Client: An aspartate juts from a helix at this site on a WYL domain-containing protein, facing my antibody Fv.

Target: MWMDTACDALAQGKVLELQYSGYSRCVEVHAVGISTKGNLVMRVWQIRGGSVSGEAVGWKLMNTDDASGAVILDEGSQAPRPGYKPGDRGMSSIRAEL

Starting antibody: VH: EVQLVESGAEVKKPGSSVKVSCKASGYTFSIGVLHWVRQAPGQGLEWMGGIASYSDTAYYAQKFQGRVTITADESTSTAYMELSSLRSEDTAVYYCARFPVVPRNPIGVWGQGTTVTVSS VL: QSALTQPASVSGSLGQSVTISCTGTSSDIGGNGRVSWYQQHPGKAPNLMIYESTRASGVSNRFSGSKSGNTASLTISGLQAEDEADYYCSSPLEGFIYVFGGGTKLTVL

This is the structural model for those sequences.
């Protein structure tokens, strides 16, 4: 469901907007896959929106259990952001990556 | 390093079909969309279609709708383009390619091309 | 399907600069379509030179790209003999649908 939309945003190089942990957020998807704990996750750089920690900008590993909605925006992604490493060590299986 | 290696040259008769393969190596096959582009002798590049292997969804240029079928086999990291009802004007080099999608460290990779000749 | 418009040919002398234009519509370049530029020597596959204004790895800084409105431009400075080739632009039209320009033959005099 939202995993396909996240992969499409990654593959189109576009920003993804979603609801996550009670906040609306805009993110740049870098990888989509399965975490080492078996969860469906995505490695993103949040460019704006809210956050539980108050850190509105930076790296996040987002879990499907905390996400709802997903819309691909016409805004272009500026990925990869500094610090991105292909083959994300937090994932046991990668469905799509930059 | 990402590499795309295509199947060998084909000589076909009008009315038949051709299936060109494109094997990816040096990266996870599910990354992005793999595109097919052809080039007739002395002519420009013409986008035919592509496939997002992660969703098994194919996209086609309107000109080729109904004659082209693009598929992928993730287990062998191979995509296929099949063009049916061949005509002499389908004589061309057929490329598979990955296009750049983000502006930082843009990556574009093309296969070596598969020559398809359609003659009676 | 719409195509991007390029001049059929351009020429320049060694050491000079040339600019190749690529004109589209609001559905591609004039929208948010990011432009790619490819160089193709005879008998070889196309090679990515520029994505928007960013050079692909290993591409000489003599190559630069820019975009304004519906038109993208590839500029080659300090023209050299090996720059003689065909040049193509491309842009997404929507989603994963792409279009190419008709190509421009660059002749180095």
């Amino acid at each position: 469901m939202w995993m396909d939309t996240a992969c499409d945003a990654l593959a189109q190089g576009k920003v993804l907007e979603l609801q996550y942990s009670g906040y609306s957020r805009c993110v740049e998807v870098h990888a989509v896959g399965i975490s080492t704990k078996g969860n469906l996750v995505m490695r993103v750089w949040q460019i704006r929106g809210g956050s539980v920690s108050g850190e509105a900008v930076g790296w996040k590993l987002m879990n499907t259990d905390d996400a709802s909605g997903a819309v691909i925006l016409d805004e272009g992604s500026q990925a990869p952001r500094p610090g991105y490493k292909p083959g994300d060590r937090g994932m046991s299986s990668i469905r799509a990556e930059l | 390093e990402v590499q795309l290696v295509e199947s060998g040259a084909e000589v076909k008769k009008p009315g038949s079909s051709v299936k060109v393969s494109c094997k990816a190596s040096g990266y996870t096959f599910s990354i992005g969309v793999l595109h097919w582009v052809r080039q007739a002798p002395g002519q420009g590049l013409e986008w035919m279609g592509g496939i997002a292997s992660y969703s098994d969804t194919a996209y086609y240029a309107q000109k080729f709708q109904g004659r082209v079928t693009i598929t992928a086999d993730e287990s062998t990291s191979t995509a296929y383009m099949e063009l049916s009802s061949l005509r002499s004007e389908d004589t061309a080099v057929y490329y598979c390619a990955r296009f750049p999608v983000v502006p930082r460290n843009p990556i574009g990779v093309w296969g070596q091309g598969t020559t398809v000749t359609v003659s009676s | 399907q719409s195509a991007l418009t390029q001049p059929a040919s351009v020429s320049g002398s060694l050491g000079q600069s040339v600019t190749i234009s690529c004109t589209g519509t609001s559905s591609d370049i004039g929208g948010n379509g990011r432009v790619s530029w490819y160089q193709q020597h005879p008998g070889k596959a196309p090679n990515l030179m520029i994505y928007e204004s960013t050079r692909a790895s290993g591409v000489s800084n003599r190559f630069s790209g820019s975009k304004s409105g519906n038109t993208a431009s590839l500029t080659i400075s300090g023209l050299q003999a090996e720059d003689e080739a065909d040049y193509y632009c491309s842009s997404p039209l929507e989603g994963f649908i792409y279009v190419f320009g008709g190509g421009t033959k660059l002749t180095v005099l």

Consultant: That is Asp8, which hydrogen-bonds to heavy Tyr54. The site also takes in neighboring Ala11, a strand around Arg95 and a loop around Pro80. All structures and binding effects here are computed, not measured. Numbering runs sequentially along each chain; antibody residues are marked heavy or light, and the rest are the target's.

Client: What's the verdict on heavy V101H with light R34S?

Consultant: Unfavorable: much weaker predicted binding. Heavy Val101 rests on Ala11, and light Arg34 hydrogen-bonds to the Gly13 and Ser77 backbones. The variant cannot be placed reliably, so its contacts are unknown.

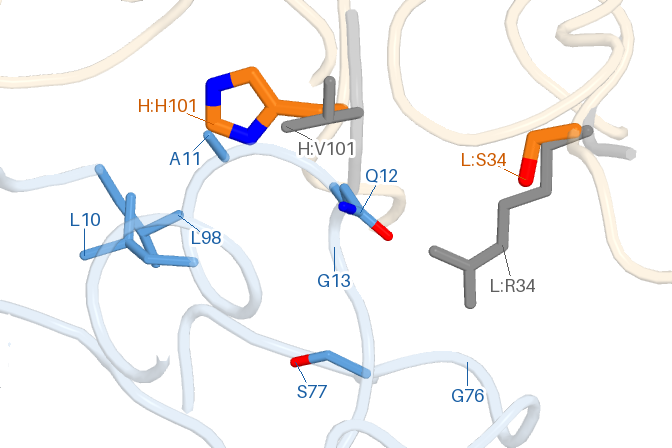
Heavy V101H and light R34S overlaid on the earlier pose near Ala11, Gly13 and Ser77, with old side chains gray, new ones orange and target residues blue. The close-ups each come from a single predicted structure, whose polar contacts are dashed; the text follows the consensus of the predictions, so the two can differ.

Client: Is heavy S55N and P103S with light R34H a poorer binder?

Consultant: Yes, far poorer in prediction, with no dependable pose. The original heavy residues only graze the target, so I suspect histidine cannot reach light Arg34's backbone partners.

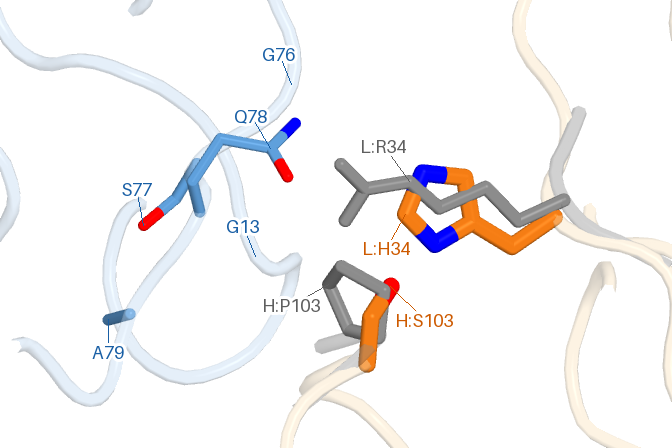
Light R34H and heavy P103S on the earlier pose, near Gly13, Ser77 and Gln78.

Client: Rank heavy I31F and A52K plus light T54N against the start.

Consultant: The variant is predicted stronger and becomes the current lead. Heavy Ile31 meets only Glu97, whereas the broader phenylalanine lies along Ile94 through Glu97. Heavy Lys52 adds a salt bridge to Asp8, and light position 54 stays out of contact. Either heavy mutation could explain the gain.

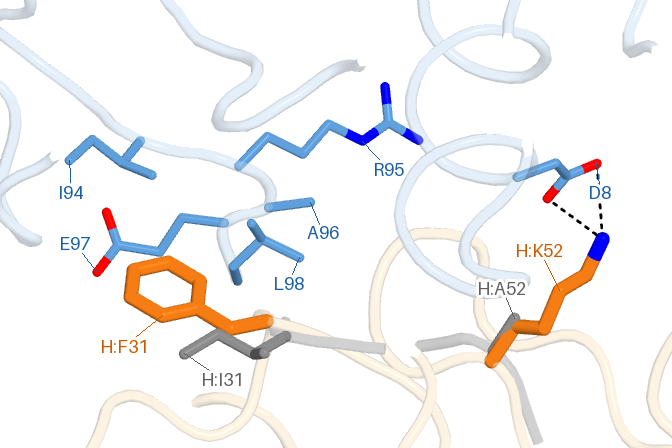
Heavy I31F and A52K with Asp8 and Ile94 through Leu98.

Client: How do heavy V33W, V102Q and P103T fare?

Consultant: Modelled binding is much weaker. In the current lead, heavy Val33 skims Ala11, heavy Val102 sits against Ala79 and Leu98, and heavy Pro103 meets Gln78. Bulk or polarity may suit this largely nonpolar patch badly, but the variant's placement is uncertain.

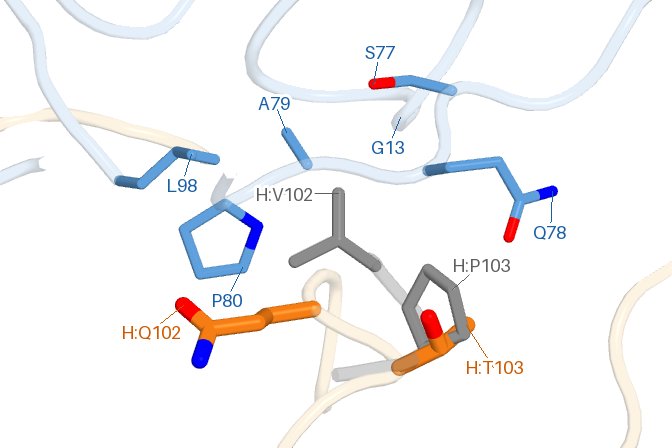
Heavy V102Q and P103T on the earlier pose, near Gln78, Ala79 and Leu98.

Client: Does heavy R104Y with light F96K bind more poorly?

Consultant: Yes, far more poorly, as predicted, and no clear pose emerges. Heavy Arg104 leans on Pro80, close to the like-charged Arg81, while light Phe96 covers Asp8, Ala11 and Gln12. Losing that aromatic cover may outweigh any relief from repulsion.

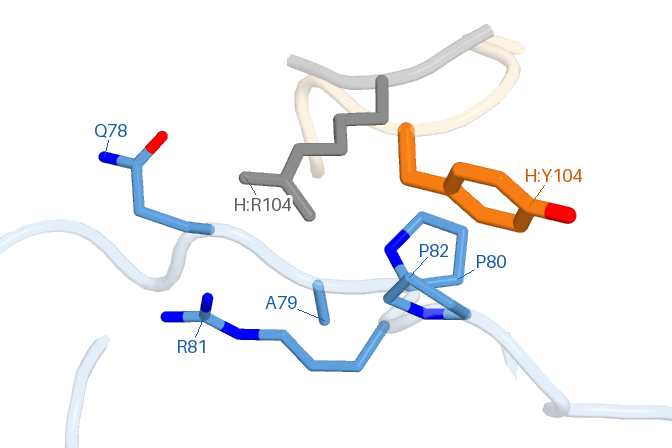
Heavy R104Y on the earlier pose, near Pro80 and Arg81.

Client: Which is stronger, heavy Y54I with R104F or the current lead?

Consultant: The current lead, by a wide predicted margin. Heavy Tyr54 contacts Cys7, Ala11 and Arg95, and isoleucine lacks its hydroxyl for Asp8. The variant has no trustworthy pose, and changing Pro80's partner may also contribute.

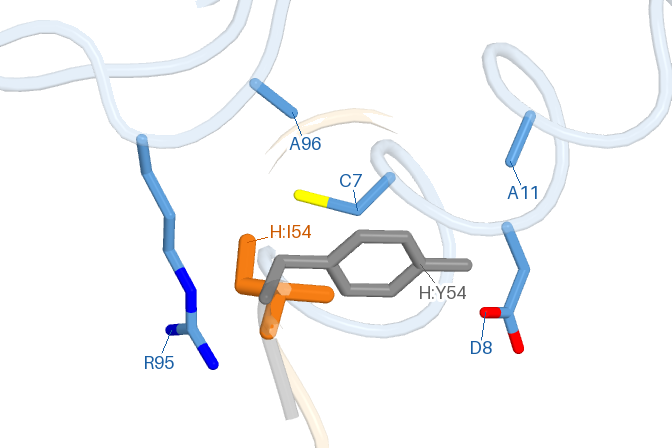
Heavy Y54I on the earlier pose, near Cys7, Asp8 and Arg95.

Client: What's the verdict on heavy S30Y and K52R with light N32H?

Consultant: Unfavorable: weaker computed binding. Heavy Arg52 keeps the Asp8 salt bridge, but heavy Tyr30 loses a faint touch on the strand, and light His32 another on Asp74. These small changes don't clearly explain the drop.

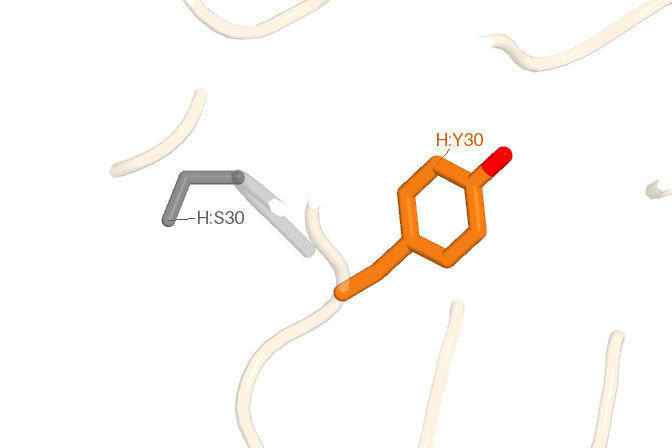
Heavy S30Y, with the old binder overlaid on the new pose and no target residue close enough to draw.

Client: Is heavy V101H with R104W a poorer binder?

Consultant: Yes, it is predicted to be far poorer. Histidine still meets Ala11, and tryptophan meets Pro80 without a positive charge near Arg81, so the contacts leave this loss unexplained.

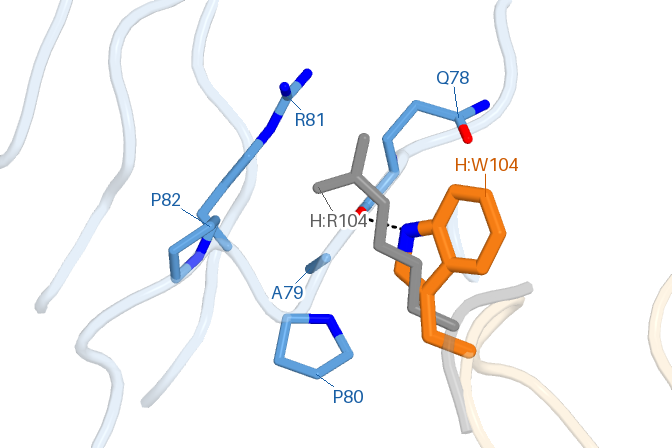
Heavy R104W beside Pro80 and Arg81.

Client: Rank heavy Y27N with V102E against the current lead.

Consultant: The current lead is expected to bind more strongly. Heavy position 27 loses a marginal contact with Glu97. Heavy Glu102 keeps Leu98 but trades Ala79 for Pro80, and a charge among these nonpolar side chains is probably costly.

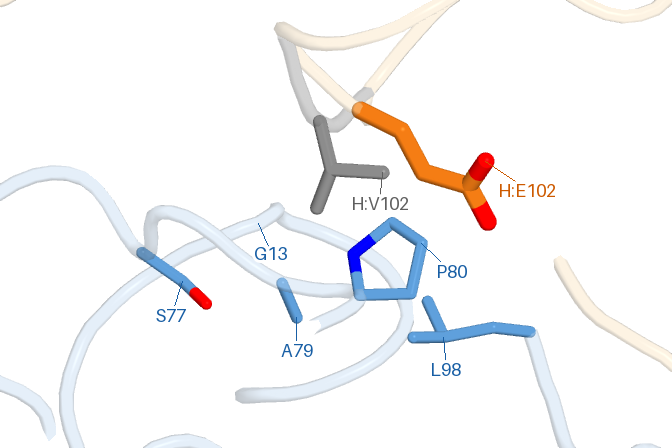
Heavy V102E beside Ala79, Pro80 and Leu98.

Client: What about heavy V102W with light N32Y?

Consultant: Unfavorable: much weaker predicted binding. The tryptophan keeps valine's partners and adds Leu10 and Gly13. Light Tyr32 lies against Lys14 and Asp74 and hydrogen-bonds to the Gln12 backbone. The added contacts don't account for the loss; perhaps the large rings fit with strain.

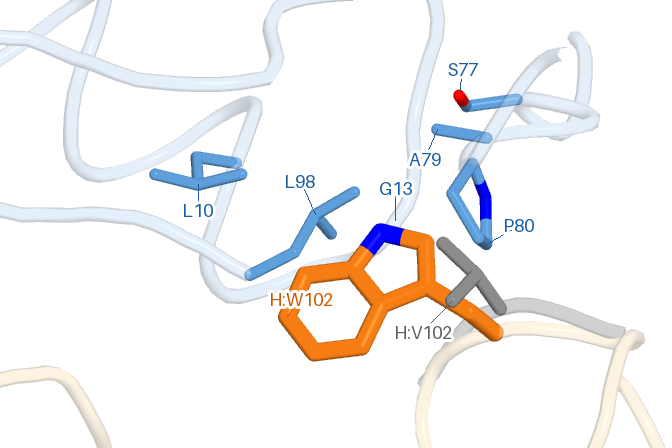
Heavy V102W among Leu10, Gly13, Ala79 and Leu98.

Client: Is heavy S30T with N105L a poorer binder?

Consultant: No, it is predicted to be better, and becomes the current lead. Heavy Leu105 reaches Pro80, where asparagine has no lasting contact, although heavy Pro103 lets go of Gln78. Heavy Thr30, like serine, only brushes the strand, so the new hydrophobic contact is the likelier cause.

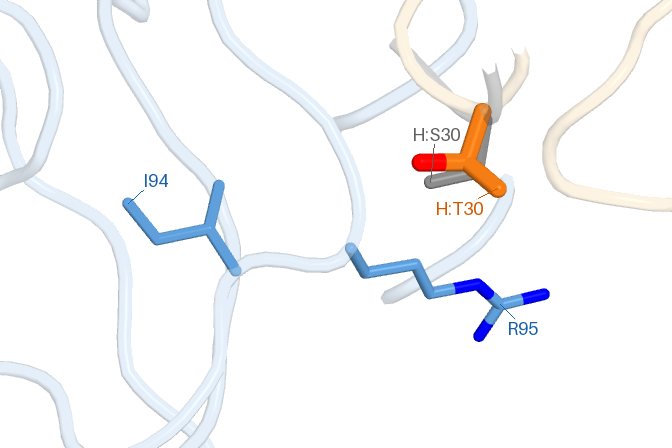
Heavy S30T near Ile94 and Arg95.

Client: How does heavy Y54R with V102I rank?

Consultant: Far below the current lead in predicted binding, with no reliable placement. It removes the tyrosine that fits against Cys7, Asp8 and Ala11 and enlarges the valine beside Ala79 and Leu98. Either could be responsible.

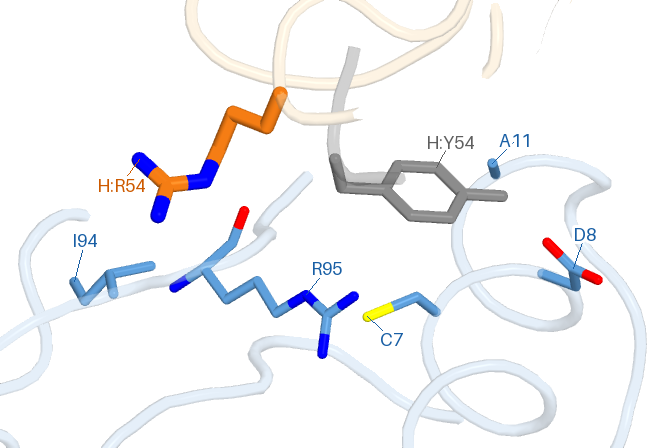
Heavy Y54R on the earlier pose, near Cys7, Asp8 and Ala11.

Client: What's the verdict on light N32H with G95E?

Consultant: Unfavorable: weaker modelled binding. Light Glu95 settles against Gln12 and the heavy chain gains contacts, but light His32 leaves Asp74. Light Arg34, though unchanged, loses its hold on Gly13, Gly76 and Ser77, which may be the main cost.

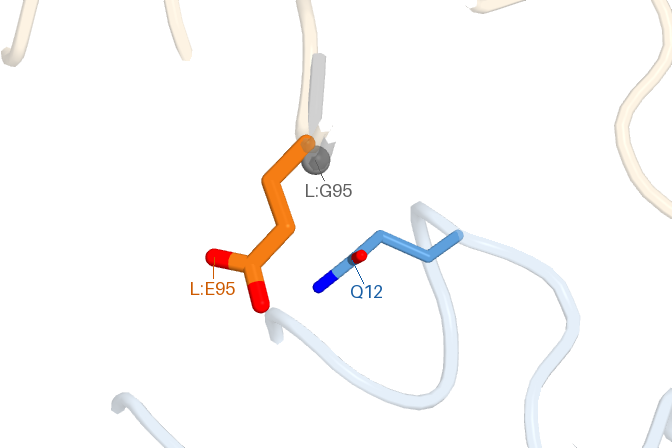
Light G95E beside Gln12.

Client: Is heavy F31K with Y54E a poorer binder?

Consultant: Yes, far poorer by prediction, and its pose is unresolved. Charges replace the rings lying on the strand and helix, and the glutamate might also repel Asp8.

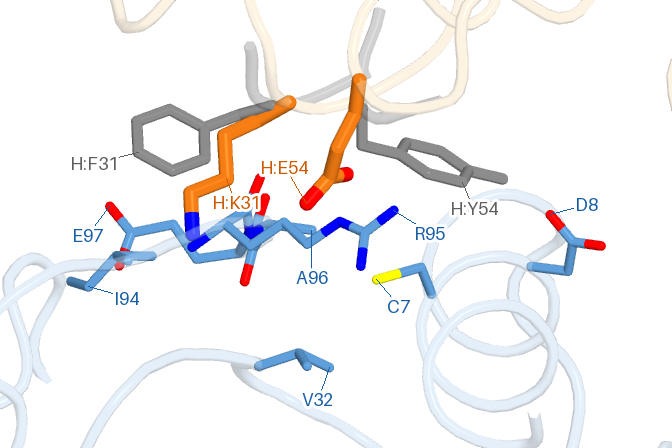
Heavy Y54E and F31K on the earlier pose, near Asp8 and Ile94 through Glu97.

Client: Rank heavy Y27F with light R34S against the current lead.

Consultant: The current lead is computed to bind more strongly. Heavy position 27 has no stable contact either way, while light Ser34 gives up arginine's bonds to the Gly13 and Ser77 backbones. Serine is probably too short.

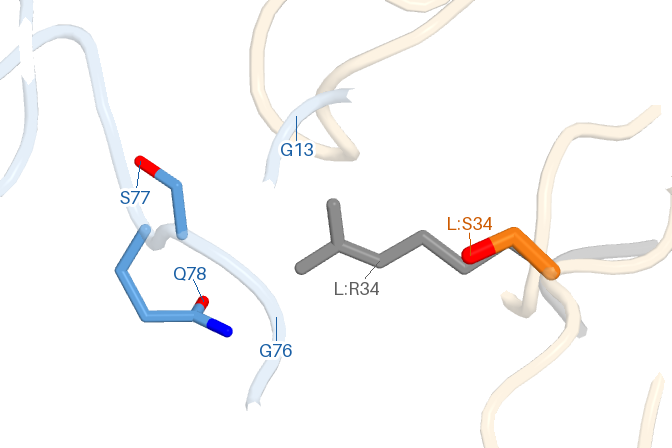
Light R34S near Gly13, Gly76 and Ser77.

Client: And heavy V102T and I107N with light F96V?

Consultant: Unfavorable: weaker predicted binding. Heavy Thr102 hydrogen-bonds to the Ala79 backbone but loses Leu98, light Val96 keeps only Gln12, and heavy position 107 stays off the target. Lost packing seems to outweigh new bonds from heavy Thr30 and heavy Glu74 to Arg95.

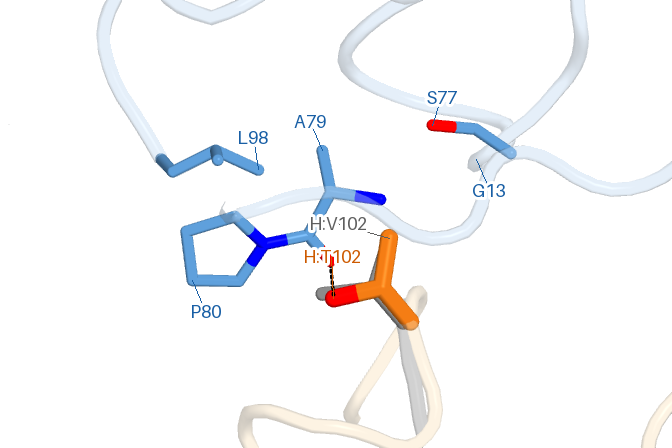
Heavy V102T near Ala79 and Leu98.

Client: Is heavy V33P with light E94S a poorer binder?

Consultant: No, it is predicted to be better, and both mutations are kept. Heavy Pro33 sits against Ala11, which valine only skims; light position 94 makes no contact before or after. Heavy Thr30 gains a hydrogen bond to the Arg95 backbone, and heavy Lys52 nestles against Asp8. Proline may steady its loop, though its effect isn't isolated.

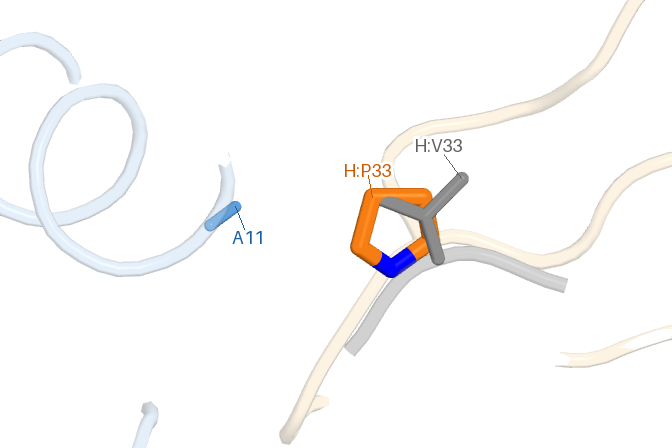
Heavy V33P beside Ala11.

Client: Which design comes out best overall?

Consultant: That variant, with a confidently modelled interface and far stronger predicted binding than the start. It carries heavy S30T, I31F, V33P, A52K and N105L, plus light T54N and E94S.

Final antibody: VH: EVQLVESGAEVKKPGSSVKVSCKASGYTFTFGPLHWVRQAPGQGLEWMGGIKSYSDTAYYAQKFQGRVTITADESTSTAYMELSSLRSEDTAVYYCARFPVVPRLPIGVWGQGTTVTVSS VL: QSALTQPASVSGSLGQSVTISCTGTSSDIGGNGRVSWYQQHPGKAPNLMIYESNRASGVSNRFSGSKSGNTASLTISGLQAEDEADYYCSSPLSGFIYVFGGGTKLTVL

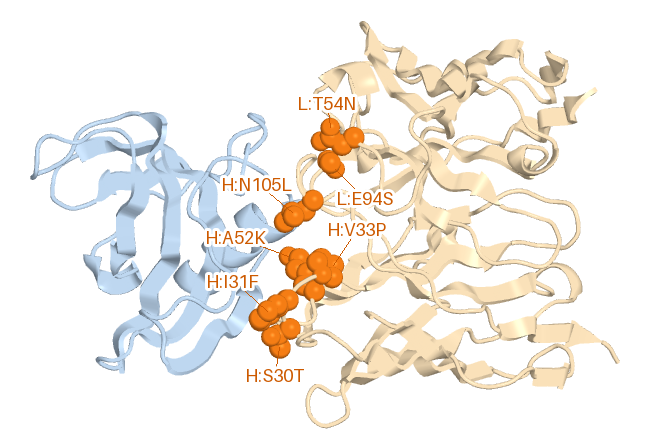
The final complex, with the target pale blue, the binder pale orange and side chains that differ from the start as orange spheres.

Client: So what does this target want from a binder?

Consultant: At the helix, the predictions favor a positive charge and a hydroxyl for Asp8, from heavy Lys52 and Tyr54, with compact heavy Pro33 and Val101 and aromatic light Phe96 around Ala11. Along the strand, they favor a ring at heavy 31 and a small hydrogen-bonding residue at heavy 30. Ala79, Pro80 and Leu98 suit modest aliphatic groups, heavy Val102 and Leu105. Light Arg34 and heavy Arg104 supply long donors to the target's backbone, the latter despite nearby Arg81.

They disfavor stripping the interface rings, shortening light Arg34, putting rings at heavy 101, heavy 104 or light 32, and making heavy 102 larger or polar. Every variant combines mutations, so each preference remains an inference.